Editing a minibinder against a DUF4265 protein

The starting design is a 65-residue, three-helix minibinder modelled against a DUF4265 domain-containing protein from Corallococcus sp. AB011P. All structures and binding outcomes here are computer predictions, not measurements.

Starting design: MSEEEKKLYLEVSIRRFKSYVEELNGDDPIGKRTIKFSKAMVEHYEDLLKKYEKEGLAAYDKWFI

Target: MSCAGVIPTVDHARHLDSSDRVVLVEGLATGDEIKLTGEALDTFKVLKRGGNFSAWIFFPKEGMNQGPEMTRLQREAAELGGQLDGGAVTSLIFTMPASIGFDRIADFFDLAVSRIEGAVWMFVNAYDPLTKKPLDWWSRG

Modelled complex:
Amino acid sequence: MSCAGVIPTVDHARHLDSSDRVVLVEGLATGDEIKLTGEALDTFKVLKRGGNFSAWIFFPKEGMNQGPEMTRLQREAAELGGQLDGGAVTSLIFTMPASIGFDRIADFFDLAVSRIEGAVWMFVNAYDPLTKKPLDWWSRG
Amino acid sequence: MSEEEKKLYLEVSIRRFKSYVEELNGDDPIGKRTIKFSKAMVEHYEDLLKKYEKEGLAAYDKWFI
């Protein structure tokens, strides 16, 4: 997350690497342009969607988000055009350009977690957290 | 974040993930996935609150996303 001036751009990789390890910002994805509407980081308006999905994988046990299988997952995501932004003890966060295709991205992560007991995932920025409706940027085409 | 802010964040997040479970359309593939994720997060965050009560702040920092 960036707080740099009039048109800050979201960067989940920078946020996840922070020593304070605060949460990723639900409803936003790397590349979104926002306007801060106050002094706190959670007071903002989205000015422009950056065209990326943000995918959050949660693992039920420490250590499951590491190792050669996860290195392969990172490589496969990169081959699709996405990137691993980082993670914490029980998570990984990916940025996937929507141009890859919603279904292709979803199939990729559905397959990935199907091989890992207890792992689950979701798009962070697919639903409006207040209305619970799909967000317009991806759902209208 | 302070200790109190971390605890509040977990409590607010649990309520939000429960609302996804209750309100999203489970027949829709995106909704179904989000509901499954949300159930896991409720369980995880509730367990963290228990660990906080037993082990204090250090447990939060280790397991916090």
């Amino acid at each position: 997350m960036s707080c740099a001036g009039v048109i800050p751009t979201v960067d989940h990789a920078r946020h996840l690497d922070s020593s304070d390890r605060v949460v990723l910002v639900e409803g936003l994805a790397t590349g979104d342009e926002i306007k801060l509407t106050g002094e706190a980081l959670d007071t903002f308006k989205v000015l422009k969607r950056g065209g990326n999905f943000s995918a959050w994988i949660f693992f039920p046990k420490e250590g499951m988000n590491q190792g050669p299988e996860m290195t392969r997952l990172q490589r496969e995501a990169a081959e699709l055009g996405g990137q691993l932004d980082g993670g914490a003890v029980t998570s990984l966060i990916f940025t996937m350009p929507a141009s890859i295709g919603f279904d292709r991205i979803a199939d990729f992560f559905d397959l990935a977690v199907s091989r890992i007991e207890g792992a689950v995932w979701m798009f962070v920025n697919a639903y409006d957290p207040l209305t619970k409706k799909p967000l317009d940027w991806w759902s209208r085409g | 974040m302070s200790e109190e802010e971390k605890k509040l964040y977990l409590e607010v997040s649990i309520r939000r993930f429960k609302s996804y479970v209750e309100e999203l359309n489970g027949d829709d593939p995106i909704g179904k996935r989000t509901i499954k994720f949300s159930k896991a997060m409720v369980e995880h965050y509730e367990d963290l609150l228990k660990k906080y009560e037993k082990e204090g702040l250090a447990a939060y920092d280790k397991w916090f996303i």

Binder helix 1 runs past target E26, P129 and K132. Helix 2 lies across the target strands bearing W56, F58 and V120 to M122, beginning beside target Y127. Helix 3 reaches target E62, V89 and T90, and the binder's tail returns to target W56. Each mutant is made from, and compared with, the baseline, meaning the best design so far. Edits always name binder residues.

1. Problem: Binder F37, in helix 2, sits among target W56, F58, V120, W121 and M122. What does F37→Q do? Solution: It is computed to be strongly unfavorable, and no reliable bound arrangement emerges. A polar amide probably cannot replace a ring on this largely nonpolar patch.

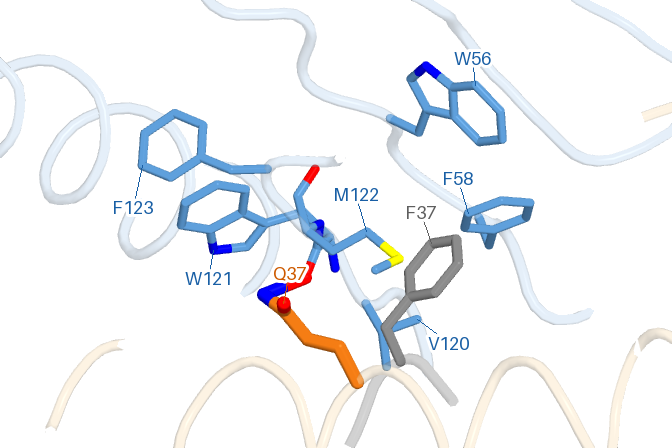
F37→Q, with the old side chain gray, the new one orange, and target residues including W56, F58 and M122 blue. Dashes in these pictures mark polar contacts in a single prediction; the discussion ignores those that don't recur across predictions.

2. Problem: Binder M1, at the chain's start, has no lasting contact with the target. Does M1→V matter? Solution: The edit is computed to be neutral, so the baseline stands. Valine finds no steady partner either.

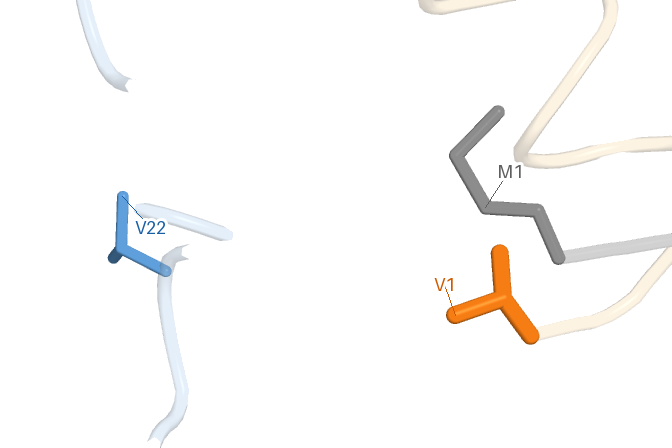
M1→V, shown with target V22.

3. Problem: In helix 1, binder E23 forms a salt bridge with target K132. How does E23→L fare? Solution: The computed effect is neutral, and the edit is not kept. Leucine still touches target K132, but the bridge goes, as does binder D28's hydrogen bond to target Y127. Neither bond appears essential.

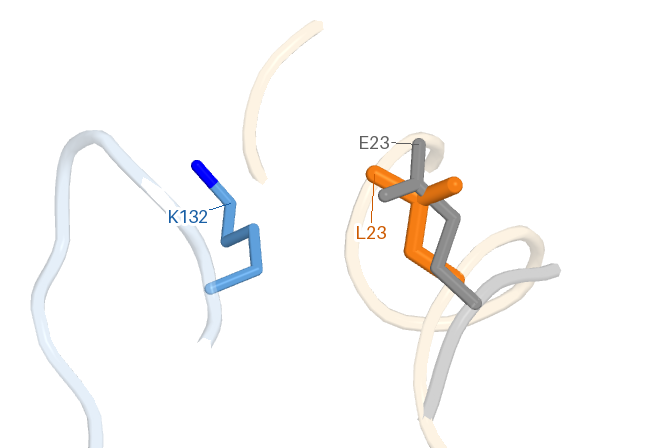
E23→L beside target K132.

4. Problem: Binder I30, early in helix 2, rests against target F102, Y127 and W138. What follows from I30→N? Solution: This mutant is computed to be favorable and becomes the baseline. Asparagine gives up target W138, keeps the other two contacts and hydrogen-bonds to target Y127, which likely repays the lost nonpolar surface. Binder Y9 also picks up target L41.

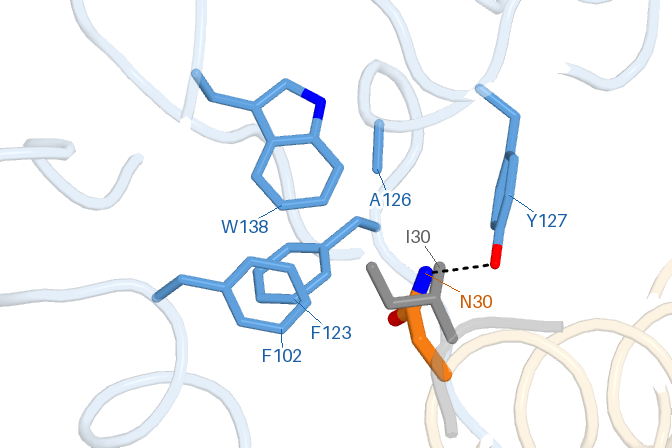
I30→N near target F102, Y127 and W138.

5. Problem: Binder F17, in helix 1, touches target E26, W56 and M122, while binder T34, in helix 2, grazes target M122 and Y127. What about F17→H + T34→S? Solution: The pair is computed to be very unfavorable. Histidine hydrogen-bonds to target E26 but leaves W56 and M122, serine only brushes target M122, and the binder shifts. Lost nonpolar packing is a plausible cause, though either edit could contribute.

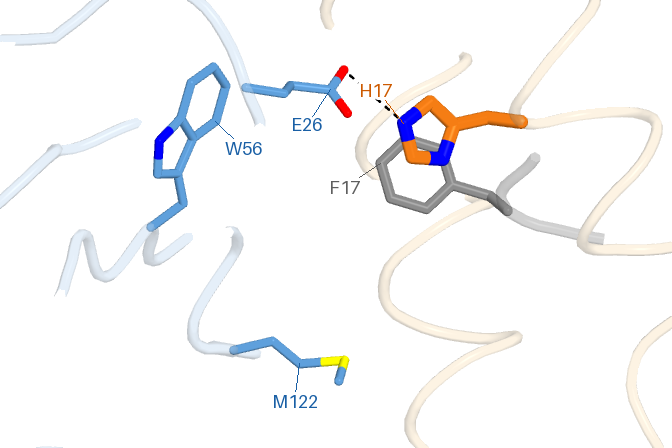
F17→H with target E26, W56 and M122.

6. Problem: The ring of binder F37 spans the target patch around W56, F58 and M122. What happens with F37→K? Solution: Lysine is computed to be highly unfavorable, and the binder can no longer be placed with confidence. Despite its long carbon chain, it would presumably have to bury a charge.

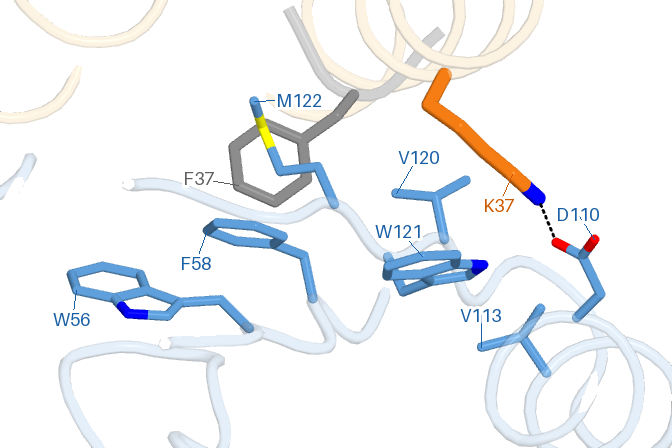
F37→K with target W56, F58, D110 and M122.

7. Problem: Binder T34 only skims target M122 and Y127. What does T34→E bring? Solution: The result is computed to be sharply unfavorable. Glutamate presses more fully on both, but binder F17 and M41 lose target W56. A longer, charged side chain here seems to disturb the neighboring packing.

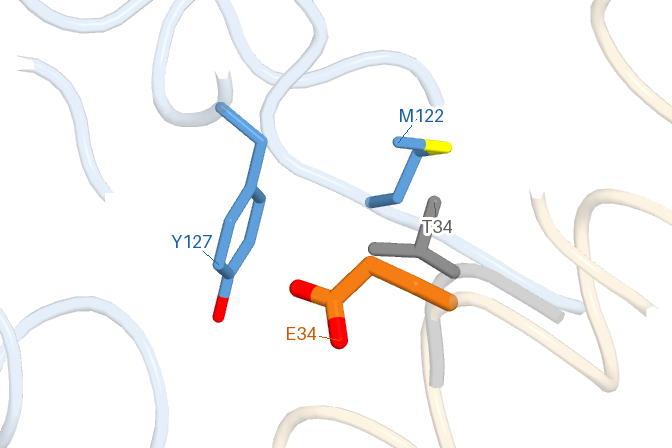
T34→E beside target M122 and Y127.

8. Problem: Binder F17 contacts target E26, W56 and M122; binder R33, in helix 2, pairs with target D110 and lies on W121 and M122. How does F17→H + R33→V compare? Solution: It is computed to be strongly unfavorable. Histidine again favors target E26 over the nonpolar partners, valine loses the salt bridge, and the binder moves. Both mutants carrying histidine at 17 shift, which casts suspicion on it without isolating it.

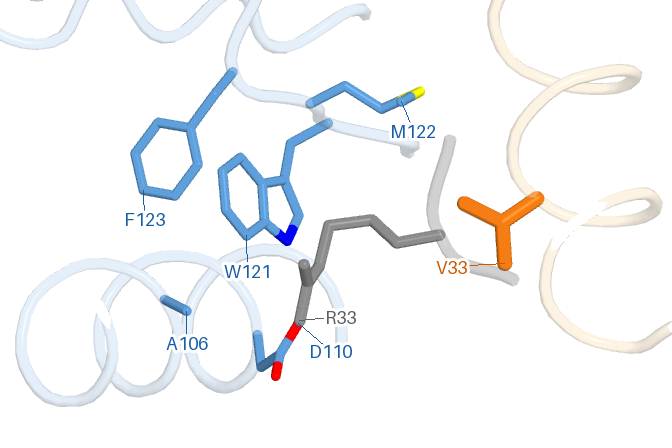
R33→V with target D110, W121 and M122.

9. Problem: In helix 1, binder S13 has no stable partner, and binder R16 forms salt bridges with target E26 and D42. What comes of S13→K + R16→M? Solution: Together they are computed to be favorable, and both enter the baseline. Lysine takes over the bridge to target E26 and hydrogen-bonds to the backbone of target L24, while methionine leans on target E26. Binder I65 also gains a backbone hydrogen bond with target L24. The positive charge may be better placed at 13, but the credit belongs to the pair.

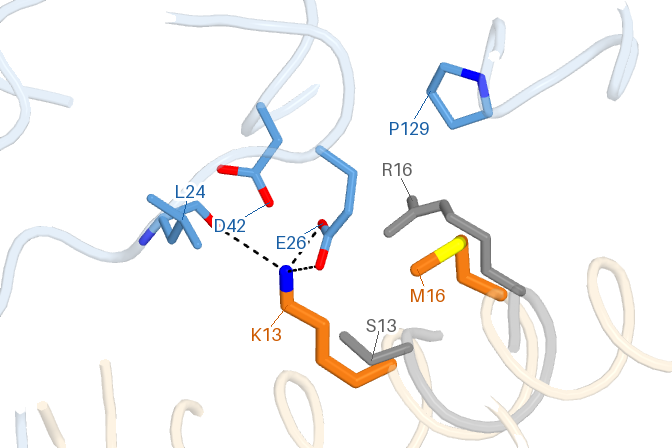
S13→K + R16→M with target L24, E26, D42 and P129.

10. Problem: Binder D47, in helix 2, makes no persistent target contact. What is the effect of D47→E? Solution: It is computed to be neutral, and aspartate stays. Glutamate carries the same charge and is likewise unengaged, which probably explains the result.

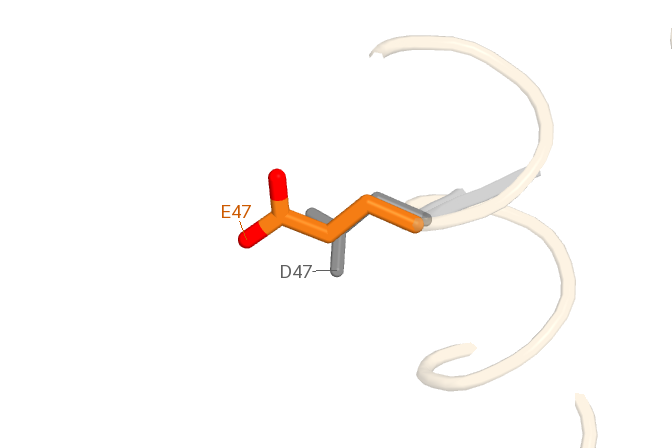
D47→E, with no target residue near enough to draw.

11. Problem: Binder F17 rests on target W56 and M122; the terminal binder I65 touches target W56 and A88 and bonds to the backbone of target L24. What does F17→Y + I65→L do? Solution: This combination is computed to be unfavorable. Tyrosine trades the nonpolar contacts for a hydrogen bond to target E26. Leucine meets target W56 and S91, but binder positions 13 and 65 both lose their bonds to target L24. Either the added hydroxyl or the altered branching could be responsible.

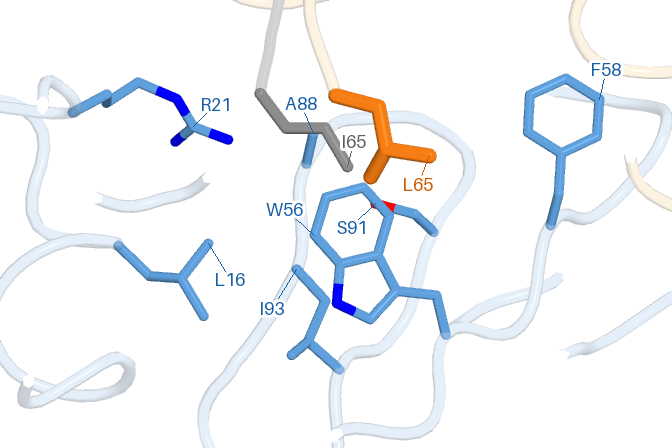
I65→L near target W56, A88, S91 and I93.

12. Problem: Binder Y9, in helix 1, touches target V23, and binder W63, in helix 3, lies against target V89 and T90. How does Y9→I + W63→Y turn out? Solution: Computed to be favorable, it becomes the baseline. Those contacts persist, and the new tyrosine hydrogen-bonds to target E62. Binder K62 gains a backbone hydrogen bond with target V89, and binder I65 reaches target I93. The smaller ring may let helix 3 settle closer, although neither edit is tested alone.

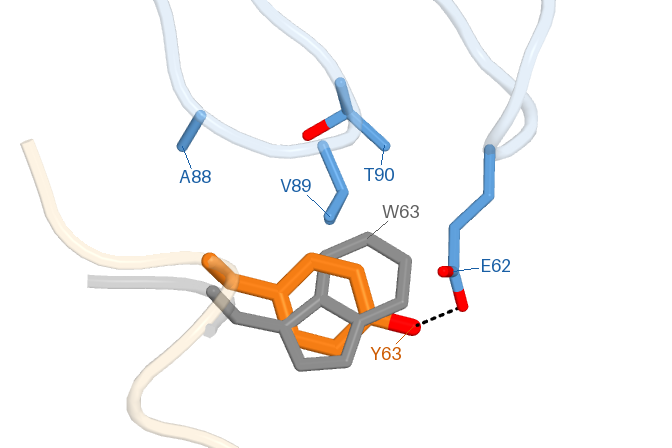
W63→Y with target E62, V89 and T90.

13. Problem: Binder F17 and F37 both contact target W56 and M122, among other residues. What results from F17→K + F37→M? Solution: The mutant is computed to be very unfavorable, with no dependable docking. Removing both rings while adding a charge probably undermines the nonpolar center of the interface.

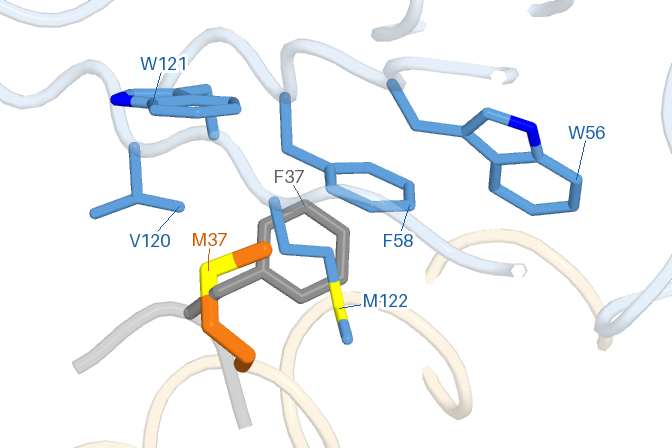
F37→M among target W56, F58, V120, W121 and M122.

14. Problem: Binder M16 touches target E26 and P129, and binder H44, in helix 2, meets target F58. What about M16→L + H44→F? Solution: The pair is computed to be neutral and is not carried forward. Both new side chains keep the same partners, suggesting some tolerance at these sites, though binder E23 loses its salt bridge to target K132.

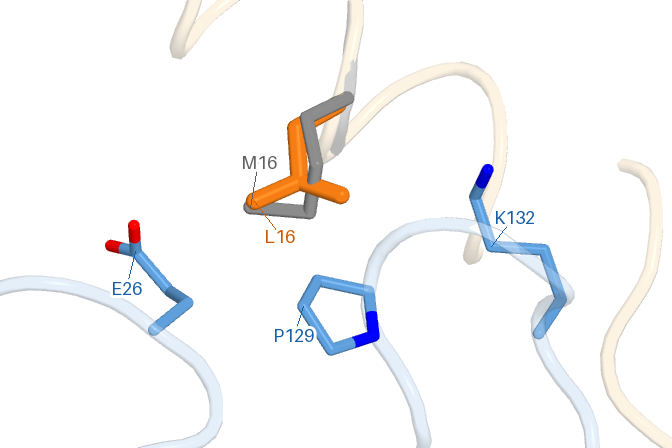
M16→L with target E26, P129 and K132.

15. Problem: Binder H44 lies on target F58, while binder I65 nestles among target L16, L24, W56, A88 and I93. How does H44→Y + I65→P fare? Solution: These edits are computed to be unfavorable. Tyrosine keeps target F58, but proline loses target L16, A88 and the backbone bond to target L24. Proline is compact and has no backbone NH to donate, making it the likelier, though unproven, cause.

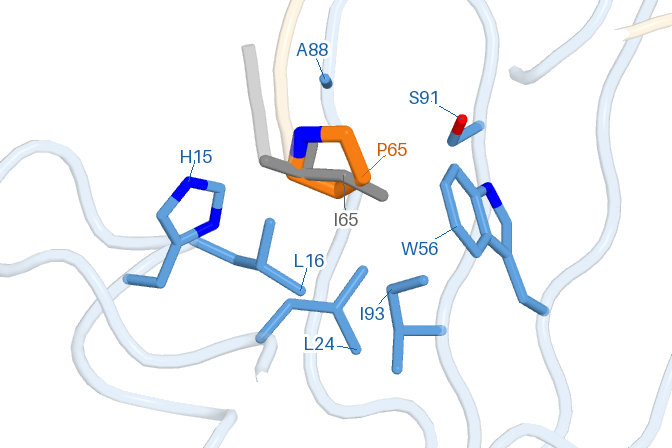
I65→P with target L16, L24, W56, A88 and I93.

16. Problem: Binder F37 covers target W56, F58 and V120 to M122, and binder F64, in the tail, touches target V23. What follows from F37→H + F64→R? Solution: The change is computed to be highly unfavorable. Histidine retains only target V120 and W121, arginine hydrogen-bonds to the backbone of target D20, and binder M41 leaves target W56. A smaller, polar ring probably covers the patch poorly, though arginine may share the blame.

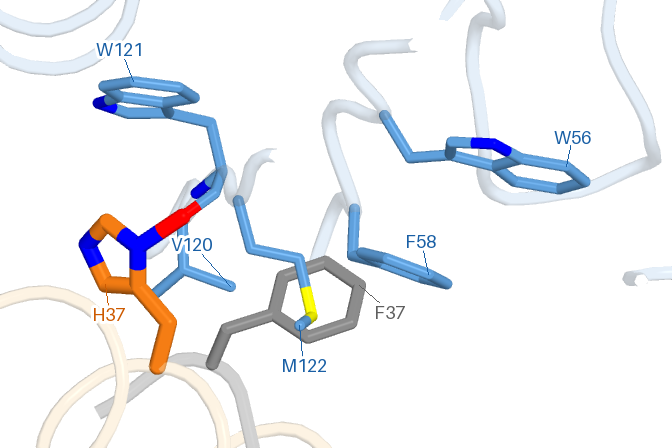
F37→H with target W56, F58, V120, W121 and M122.

The best design is mutant 12, which carries Y9→I + S13→K + R16→M + I30→N + W63→Y. It is computed to be far more favorable than the start, with a confidently predicted interface.

Final design: MSEEEKKLILEVKIRMFKSYVEELNGDDPNGKRTIKFSKAMVEHYEDLLKKYEKEGLAAYDKYFI

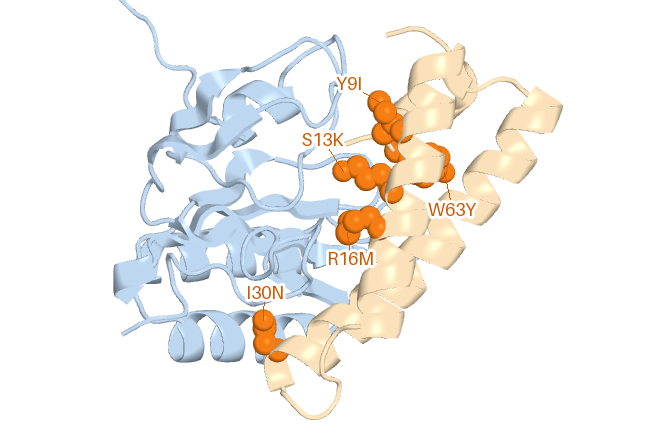
The final complex, with the target pale blue, the binder pale orange, and side chains that differ from the start as orange spheres.

The predictions favor a nonpolar center, with phenylalanines at binder 17 and 37, supported by binder M41, over target W56, F58 and M122. Every mutant replacing either ring fares worse, although only position 37 is edited alone. They also favor designs that keep binder I65, which packs beside target W56 and bonds to the backbone of target L24.

Around this center, the predictions favor well-placed polar groups: binder N30 for target Y127, binder K13 for target E26, and binder Y63 for target E62. The last two arrive with nonpolar binder M16 and I9, respectively, and share credit with them. Binder positions 1, 23, 44 and 47 appear more tolerant. For predicted binding, avoid polar or charged side chains at binder 37 and probably 17, glutamate at 34, and tail changes that may cost the backbone bond.